How does an antibody grip a surface where greasy and charged side chains lie side by side? Our target, a cytotoxic translational repressor from a bacterial toxin-antitoxin system, offers a helix that mixes leucine and aromatic rings with lysine and glutamate, flanked by strands and loops. A binder must cover the oily parts without stranding the charges.

The target sequence is: MKWIIETTKKAGKQLNKLPESARLAYFTLAKEMELYGPYRTNWQHYGKLKNSDDCYHCHIVSGKPTYVVCWEIQDKKLKILEVYYVGTHENVPY

The starting antibody Fv is: VH: EVQLVESGGGLVQPGGSLRLSCAASGLTISDFSMSWVRQAPGKGLEWVSVFSIGGNTYNADSVKGRFTISRDNSKNTLYLQMNSLRAEDTAVYYCARTLASNILDVWGQGTTVTVSS VL: DIQMTQSPSSLSASVGDRVTITCRASQSPISILNWYQQKPGKAPKLLIYANDYLASGVPSRFSGSGSGTDFTLTISSLQPEDFAIYYCQEAKLSSYVITFGPGTKVDIK

The predicted pose of the binder on its target:
Amino acid sequence: MKWIIETTKKAGKQLNKLPESARLAYFTLAKEMELYGPYRTNWQHYGKLKNSDDCYHCHIVSGKPTYVVCWEIQDKKLKILEVYYVGTHENVPY
Amino acid sequence: EVQLVESGGGLVQPGGSLRLSCAASGLTISDFSMSWVRQAPGKGLEWVSVFSIGGNTYNADSVKGRFTISRDNSKNTLYLQMNSLRAEDTAVYYCARTLASNILDVWGQGTTVTVSS
Amino acid sequence: DIQMTQSPSSLSASVGDRVTITCRASQSPISILNWYQQKPGKAPKLLIYANDYLASGVPSRFSGSGSGTDFTLTISSLQPEDFAIYYCQEAKLSSYVITFGPGTKVDIK
Repeated sequence: MKWIIETTKKAGKQLNKLPESARLAYFTLAKEMELYGPYRTNWQHYGKLKNSDDCYHCHIVSGKPTYVVCWEIQDKKLKILEVYYVGTHENVPY
Repeated sequence: EVQLVESGGGLVQPGGSLRLSCAASGLTISDFSMSWVRQAPGKGLEWVSVFSIGGNTYNADSVKGRFTISRDNSKNTLYLQMNSLRAEDTAVYYCARTLASNILDVWGQGTTVTVSS
Repeated sequence: DIQMTQSPSSLSASVGDRVTITCRASQSPISILNWYQQKPGKAPKLLIYANDYLASGVPSRFSGSGSGTDFTLTISSLQPEDFAIYYCQEAKLSSYVITFGPGTKVDIK
């Protein structure tokens, strides 16, 4: 029933550098994905990323700077996804 | 240091008007949604209004048509225009920064509005 | 609209006691629940967010649990400074409406 939220080493390091508002927003997003899955249409700028299977993103904090989270569905049957980017919009991997 | 400071409260007669201000420092209010929450004497918290990050506004049913939330980005200040005030509007009014999923993580100290004859 | 209830409405307990406060949402979908602490004469303070994450600076004796419509705030060992009113707060998905529970007053014997 619950999704397993995995985090790459890079994203884990990025989480440690977030300002408080972005960190609170990230963990809220992660809780929603854990309980209700990876399809977070209620988050700003949520969408599927081009050039990959099942990679998604959204904005967790708007402003200067804007913070973005990227995740990939690893296994739909096992309900596993992996967060691979948490950082500023300027440095997004897409 | 992030601070929100409310002002503009006071004593007003029923049917009167009052404008509350919430001055922000240490944050840029246009980067966040911002809310007004009130607390009547001896009562719980009641959400009043929100100015969303996208520029839309929403009011609780209890104040719809009477209260208007607004902001002035050049002054980094949130406002609540309160018209047609009633005794039940008597409360401490807090402004709060509203993060994604409606987390109210920073609160002001509040300003008191008393509506009495 | 979501209606929130809290139980108990008030309680008295001794320092060192384990205290449990419950919050229940109506049958409407609820995504995330937050908890606030309000000490006498002060503004509310974010205590727990997203069901079970502690806000910065909140002591580890506080914890949150639950999902769906039933949520619990626990204080594992009550301290004198925990005298306060505790409010749960929900955020409905795809809504800007914010609803608070009625509050639970915790008094120290």

Numbering runs sequentially along each chain. Every structure and binding effect here is a computed estimate, and nothing has been measured.

Would we expect changing light-chain aspartate 52 to threonine to weaken binding? Prediction: yes, weaker binding. Asp52, in CDR-L2, forms a salt bridge with the target's Lys31. Neutral threonine hardly reaches that lysine, so the lost charge pairing is the likely cost.

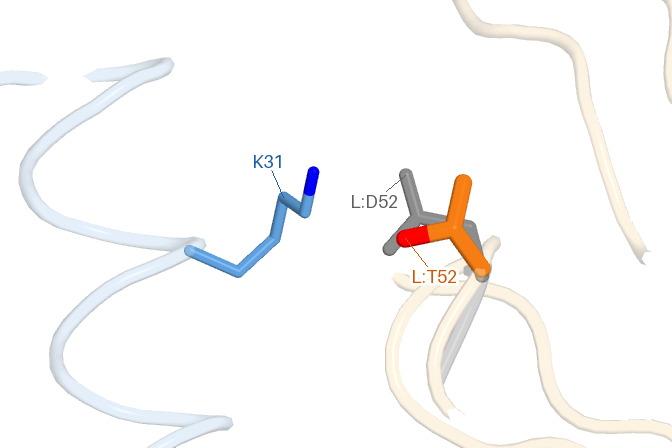
Light-chain aspartate 52 to threonine beside Lys31, with the old side chain gray, the new orange and target residues blue. Throughout, dashed lines are the polar contacts of just the one model drawn; the text counts only contacts that most of the models share.

Does changing heavy-chain leucine 99 and light-chain isoleucine 32, both to phenylalanine, affect binding? Prediction: it seems to, and binding weakens. In CDR-H3, Phe99 adds the target's Ala25 and Val61 to leucine's contacts with Ser21 and Leu24. But in CDR-L1, Phe32 keeps only Glu32, giving up Thr28 and Lys31, and heavy-chain Ile53 leaves the target's Ser62. Either ring may be too bulky.

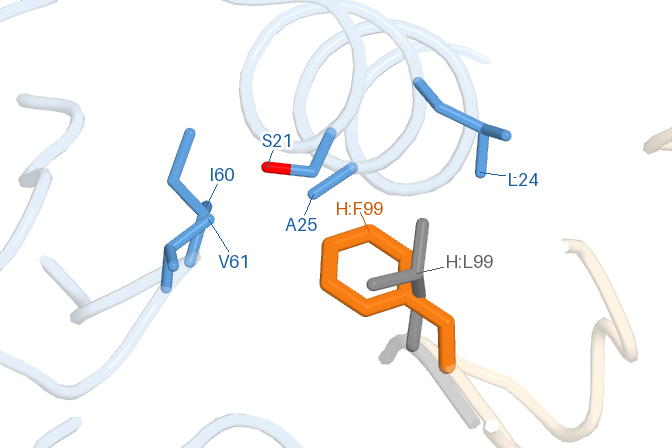
Heavy-chain leucine 99 to phenylalanine, with target Ser21, Leu24, Ala25 and Val61.

Is the binder worse after changing heavy-chain arginine 97 to serine and light-chain serine 31 to tyrosine? Prediction: yes, far worse. Arg97 only grazed the target's Ser21, while Ser31 hydrogen-bonded to its Glu32. The variant has no reliable modelled pose, so crowding by tyrosine is only a guess.

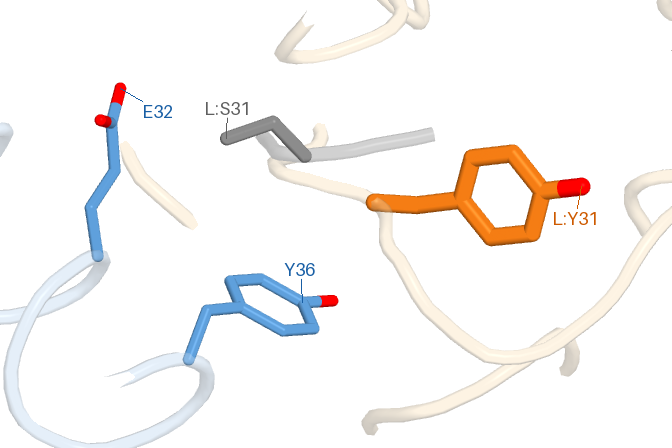
Light-chain serine 31 to tyrosine, with target Glu32 and Tyr36.

Should we anticipate weaker binding from heavy-chain aspartate 31 to glycine with phenylalanine 32 to isoleucine? Prediction: yes, weaker. In CDR-H1, Asp31 lay against the target's Gly63, and Phe32 brushed Ser21 and Val61. The replacements merely skim Ser62, suggesting a looser hold on this loop, although light-chain Ser56 gains contact with the target's Glu20.

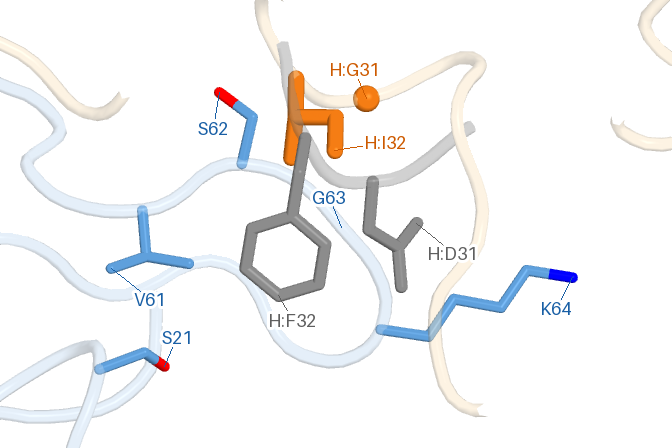
Heavy-chain aspartate 31 to glycine and phenylalanine 32 to isoleucine, with target Ser21, Val61, Ser62 and Gly63.

What do heavy-chain serine 101 to glutamine and asparagine 102 to threonine do together? Prediction: binding improves. Ser101 hydrogen-bonded to the target's Glu32; the longer glutamine bonds to the backbone of Asn42 instead. Thr102 lightly touches the target's Thr28, where asparagine had no steady contact, and heavy-chain Ala100 settles against Thr28 too. We cannot divide the credit, and both changes carry forward.

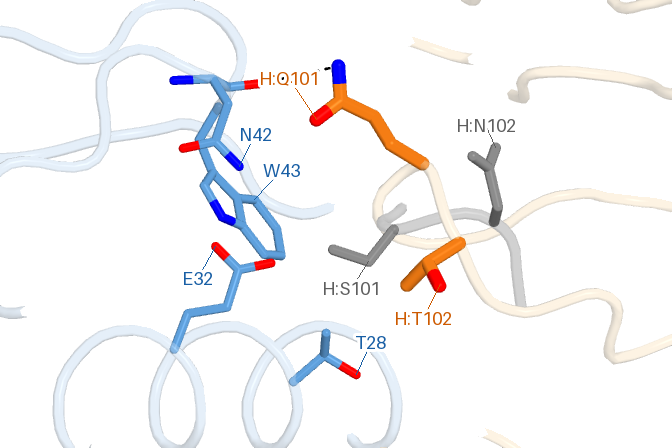
Heavy-chain serine 101 to glutamine and asparagine 102 to threonine, with target Thr28, Glu32 and Asn42.

Does light-chain alanine 50 to tryptophan make a poorer binder than the best design so far? Prediction: yes, a much poorer one. Ala50 sits against the target's Lys31, and with tryptophan no dependable pose emerges. Presumably a space that suits a methyl group cannot take a double ring.

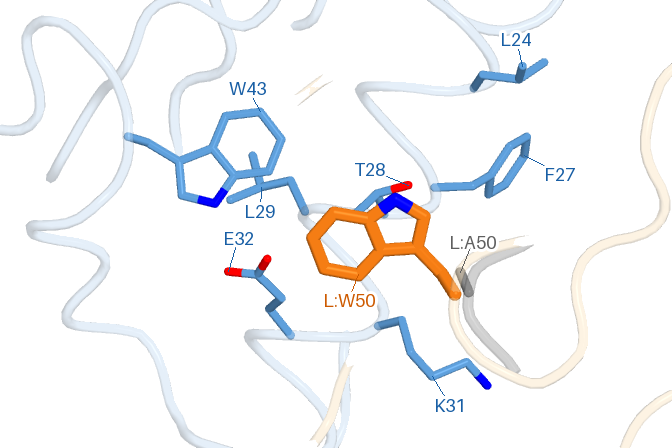
Light-chain alanine 50 to tryptophan, laid onto the earlier design's pose, with target Phe27, Thr28 and Lys31.

Would we expect heavy-chain arginine 97 to histidine with light-chain tyrosine 49 to phenylalanine to weaken binding? Prediction: no, binding is comparable. His97 loses arginine's faint touch on the target's Ser21. Framework residue Phe49 covers the target's Leu24 and Phe27 as tyrosine did, so the hydroxyl looks dispensable. Light-chain Leu54 gains a backbone hydrogen bond to the target's Arg23, but we keep neither change.

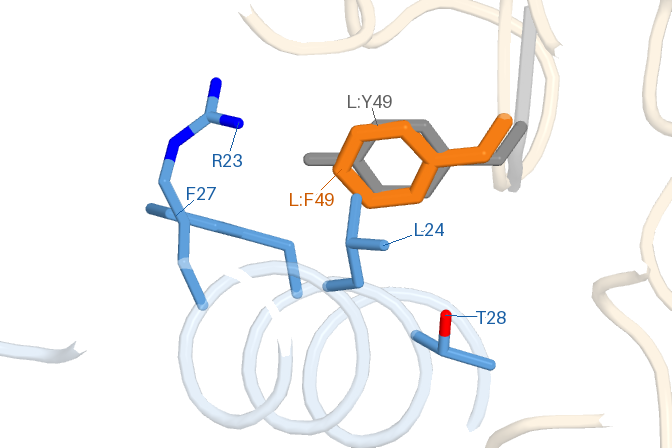
Light-chain tyrosine 49 to phenylalanine, with target Arg23, Leu24 and Phe27.

Does heavy-chain leucine 99 to threonine with light-chain tyrosine 53 to tryptophan affect binding? Prediction: it doesn't appear to. The smaller Thr99 only brushes the target's Ser21, Leu24 and Ala25, while Trp53 keeps tyrosine's contact with Phe27. Heavy-chain Phe32 shifts from the target's Val61 to Ser21, and Ala100 picks up Ala25, perhaps compensating. Neither change stays.

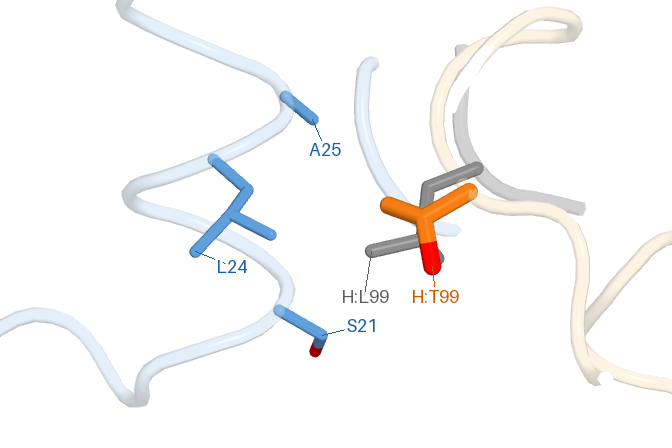
Heavy-chain leucine 99 to threonine, with target Ser21, Leu24 and Ala25.

Is the binder worse after light-chain isoleucine 30 to leucine? Prediction: no, it binds better. Ile30 made a backbone hydrogen bond to the target's Tyr36, whereas Leu30 rests against that residue. Removing the branch next to the backbone may help CDR-L1 settle. Leu30 joins the best design so far.

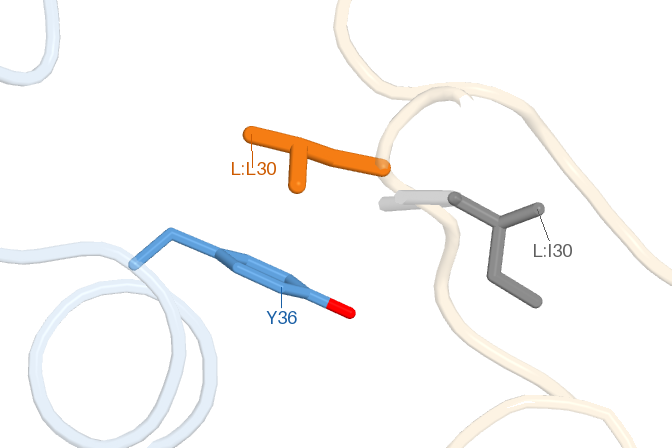
Light-chain isoleucine 30 to leucine, with target Tyr36.

Should we anticipate weaker binding from light-chain leucine 93 to tyrosine? Prediction: yes, weaker. In CDR-L3, tyrosine keeps leucine's contacts with the target's Glu32 and Tyr36 and adds hydrogen bonds to Arg40, Asn42 and the Tyr39 backbone. Light-chain Tyr53 does lose the target's Lys31, but the contacts hardly explain the decline. New hydrogen bonds may not repay the cost of displacing water.

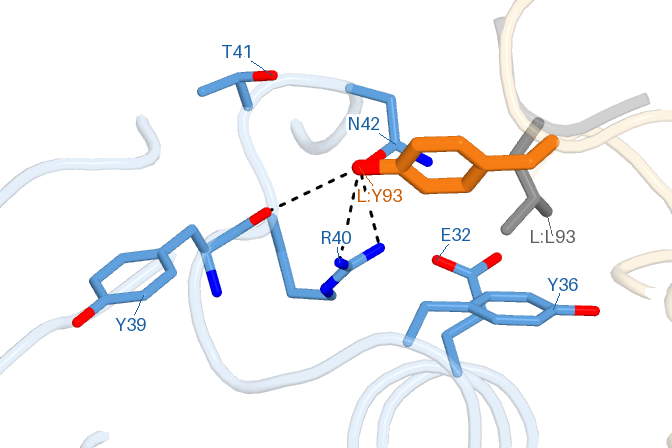
Light-chain leucine 93 to tyrosine, with target Glu32, Tyr36, Tyr39, Arg40 and Asn42.

What follows from heavy-chain glutamine 101 to leucine with light-chain leucine 93 to methionine? Prediction: binding weakens. Gln101 by now only grazes the target's Asn42, and leucine presses a nonpolar group against it. Met93 retains Glu32 and Tyr36 and adds a backbone hydrogen bond to Asn42, while heavy-chain Phe32 loses the target's Val61. Either change could be responsible.

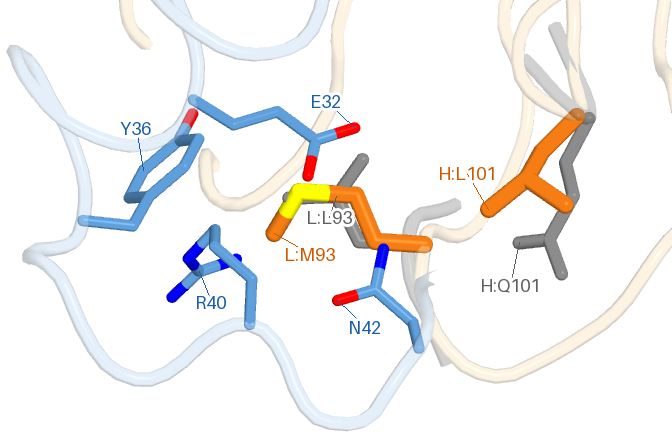
Light-chain leucine 93 to methionine and heavy-chain glutamine 101 to leucine, with target Glu32, Tyr36 and Asn42.

Does light-chain leucine 30 to serine make a poorer binder? Prediction: no, it binds about the same. Serine still lies against the target's Tyr36, and heavy-chain Ala100 gains Ala25. A large greasy side chain seems unnecessary here, though Leu30 stays.

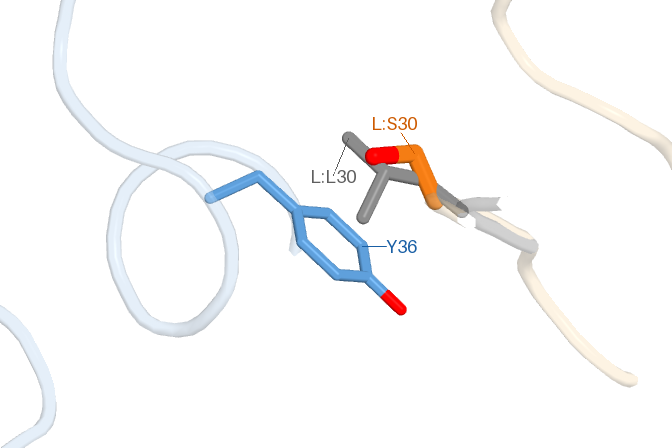
Light-chain leucine 30 to serine, with target Tyr36.

Would we expect heavy-chain threonine 102 to asparagine with light-chain leucine 93 to proline to weaken binding? Prediction: yes, greatly. Asn102 gives up the light touch on the target's Thr28, and Pro93 abandons Glu32 and Tyr36 for Asn42. Heavy-chain Gln101 gains Thr28 and Trp43, but heavy-chain Asp31, Phe32 and Ile53 lose Ser62, Val61 and Gln44, respectively. Proline may reshape its loop and tilt the binder, though it is not tested alone.

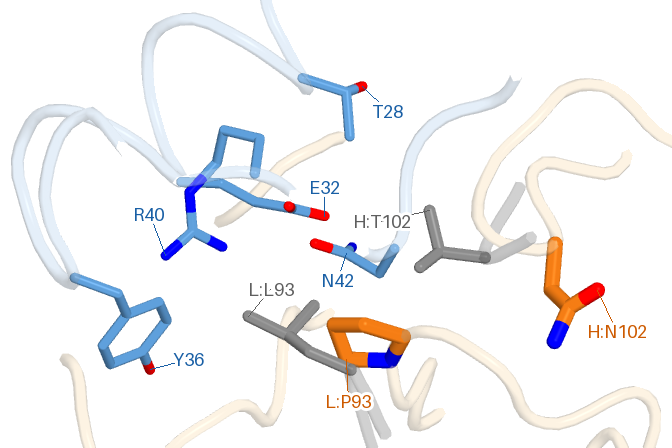
Light-chain leucine 93 to proline and heavy-chain threonine 102 to asparagine, with target Thr28, Glu32, Tyr36 and Asn42.

Does light-chain leucine 30 to asparagine affect binding? Prediction: apparently not. Asparagine meets the target's Tyr36 as leucine does, again suggesting that polarity matters little here. We keep Leu30.

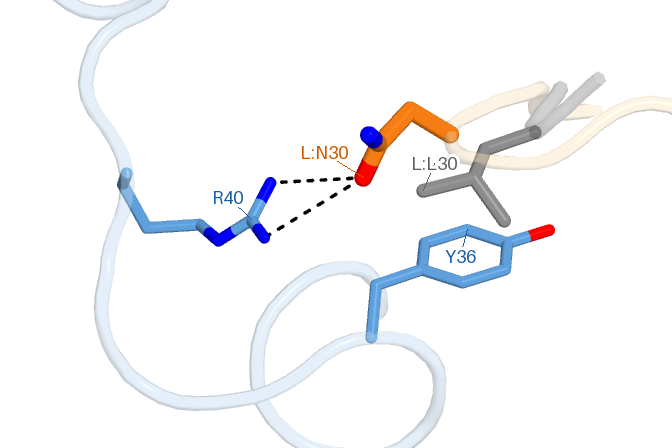
Light-chain leucine 30 to asparagine, with target Tyr36 and Arg40.

Is the binder worse after heavy-chain threonine 98 to glutamine and light-chain leucine 30 to proline? Prediction: no, it binds better. Neither residue at 98 steadily touches the target. Pro30 keeps the contact with its Tyr36, and heavy-chain Ala100 gains Ala25. Proline may stiffen the loop helpfully, or glutamine may act indirectly; the contacts cannot decide. Both carry forward.

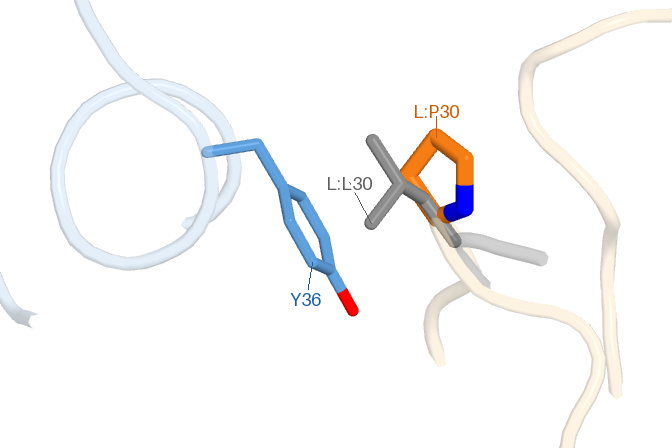
Light-chain leucine 30 to proline, with target Tyr36.

Should we anticipate weaker binding from heavy-chain aspartate 105 to isoleucine with light-chain leucine 93 to tyrosine? Prediction: yes, far weaker. Ile105 retreats from the target's Leu24, which aspartate lay against. Tyr93 keeps Tyr36 and hydrogen-bonds to Arg40 but loses Glu32. Despite gains elsewhere, CDR-H1 again slips off the target's Val61 and Ser62. Tyrosine was already unfavorable alone, and losing aspartate may compound that.

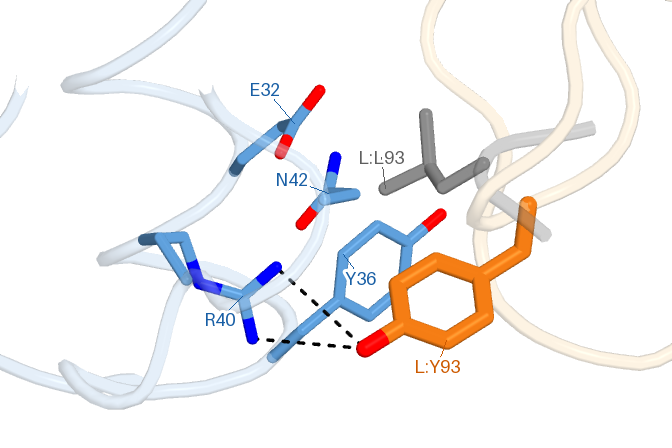
Light-chain leucine 93 to tyrosine, with target Glu32, Tyr36 and Arg40.

Does heavy-chain alanine 100 to valine with light-chain alanine 50 to glycine affect binding? Prediction: it seems to, and binding weakens. Val100 meets the same target residues as alanine, Ala25, Thr28 and Trp43, while Gly50 nearly lets go of Lys31. Light-chain Leu46 gains the target's Leu24, but valine may crowd its niche or glycine leave a gap.

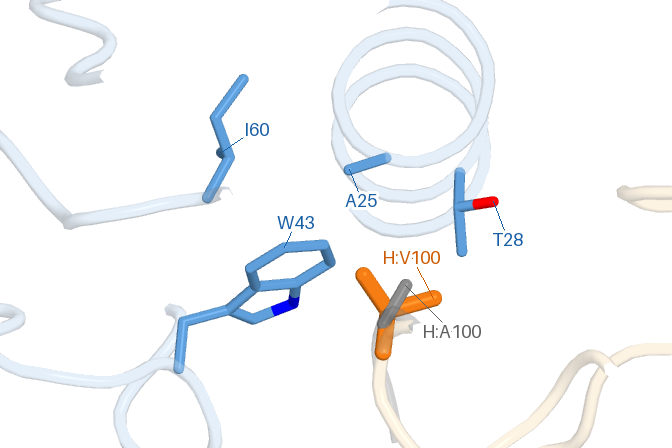
Heavy-chain alanine 100 to valine, with target Ala25, Thr28 and Trp43.

The best design overall carries heavy-chain Gln98, Gln101 and Thr102 with light-chain Pro30. It has a confidently modelled interface and is predicted to bind far better than the start.

Its sequence is: VH: EVQLVESGGGLVQPGGSLRLSCAASGLTISDFSMSWVRQAPGKGLEWVSVFSIGGNTYNADSVKGRFTISRDNSKNTLYLQMNSLRAEDTAVYYCARQLAQTILDVWGQGTTVTVSS VL: DIQMTQSPSSLSASVGDRVTITCRASQSPPSILNWYQQKPGKAPKLLIYANDYLASGVPSRFSGSGSGTDFTLTISSLQPEDFAIYYCQEAKLSSYVITFGPGTKVDIK

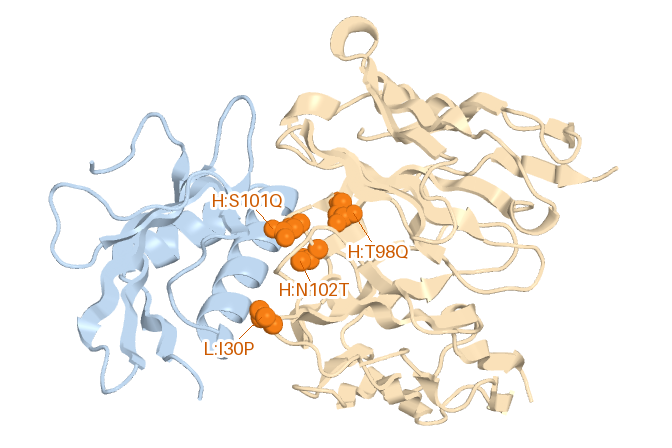
The final complex, with the target pale blue, the binder pale orange and side chains that differ from the start as orange spheres.

So what does this target want? Along its helix, the predictions favor light-chain Asp52 pairing with Lys31, a small Ala50 beside it, and aromatic rings at light-chain 49 and 53 over Leu24 and Phe27. Near the target's Glu32 and Tyr36, they favor keeping light-chain Ser31, Ile32 and Leu93. Light-chain 30 accepts leucine, serine or asparagine, with proline in the best combination.

On the heavy chain, they favor a compact Ala100 against the target's Ala25, Thr28 and Trp43, followed by polar Gln101 and Thr102. They also favor keeping Asp105 by Leu24, and Asp31 and Phe32 against the stretch from Val61 to Gly63, though these preferences rest on paired changes. They argue against neutralizing the salt bridge, forcing large rings into snug positions, or trading light-chain Leu93 for extra hydrogen bonds.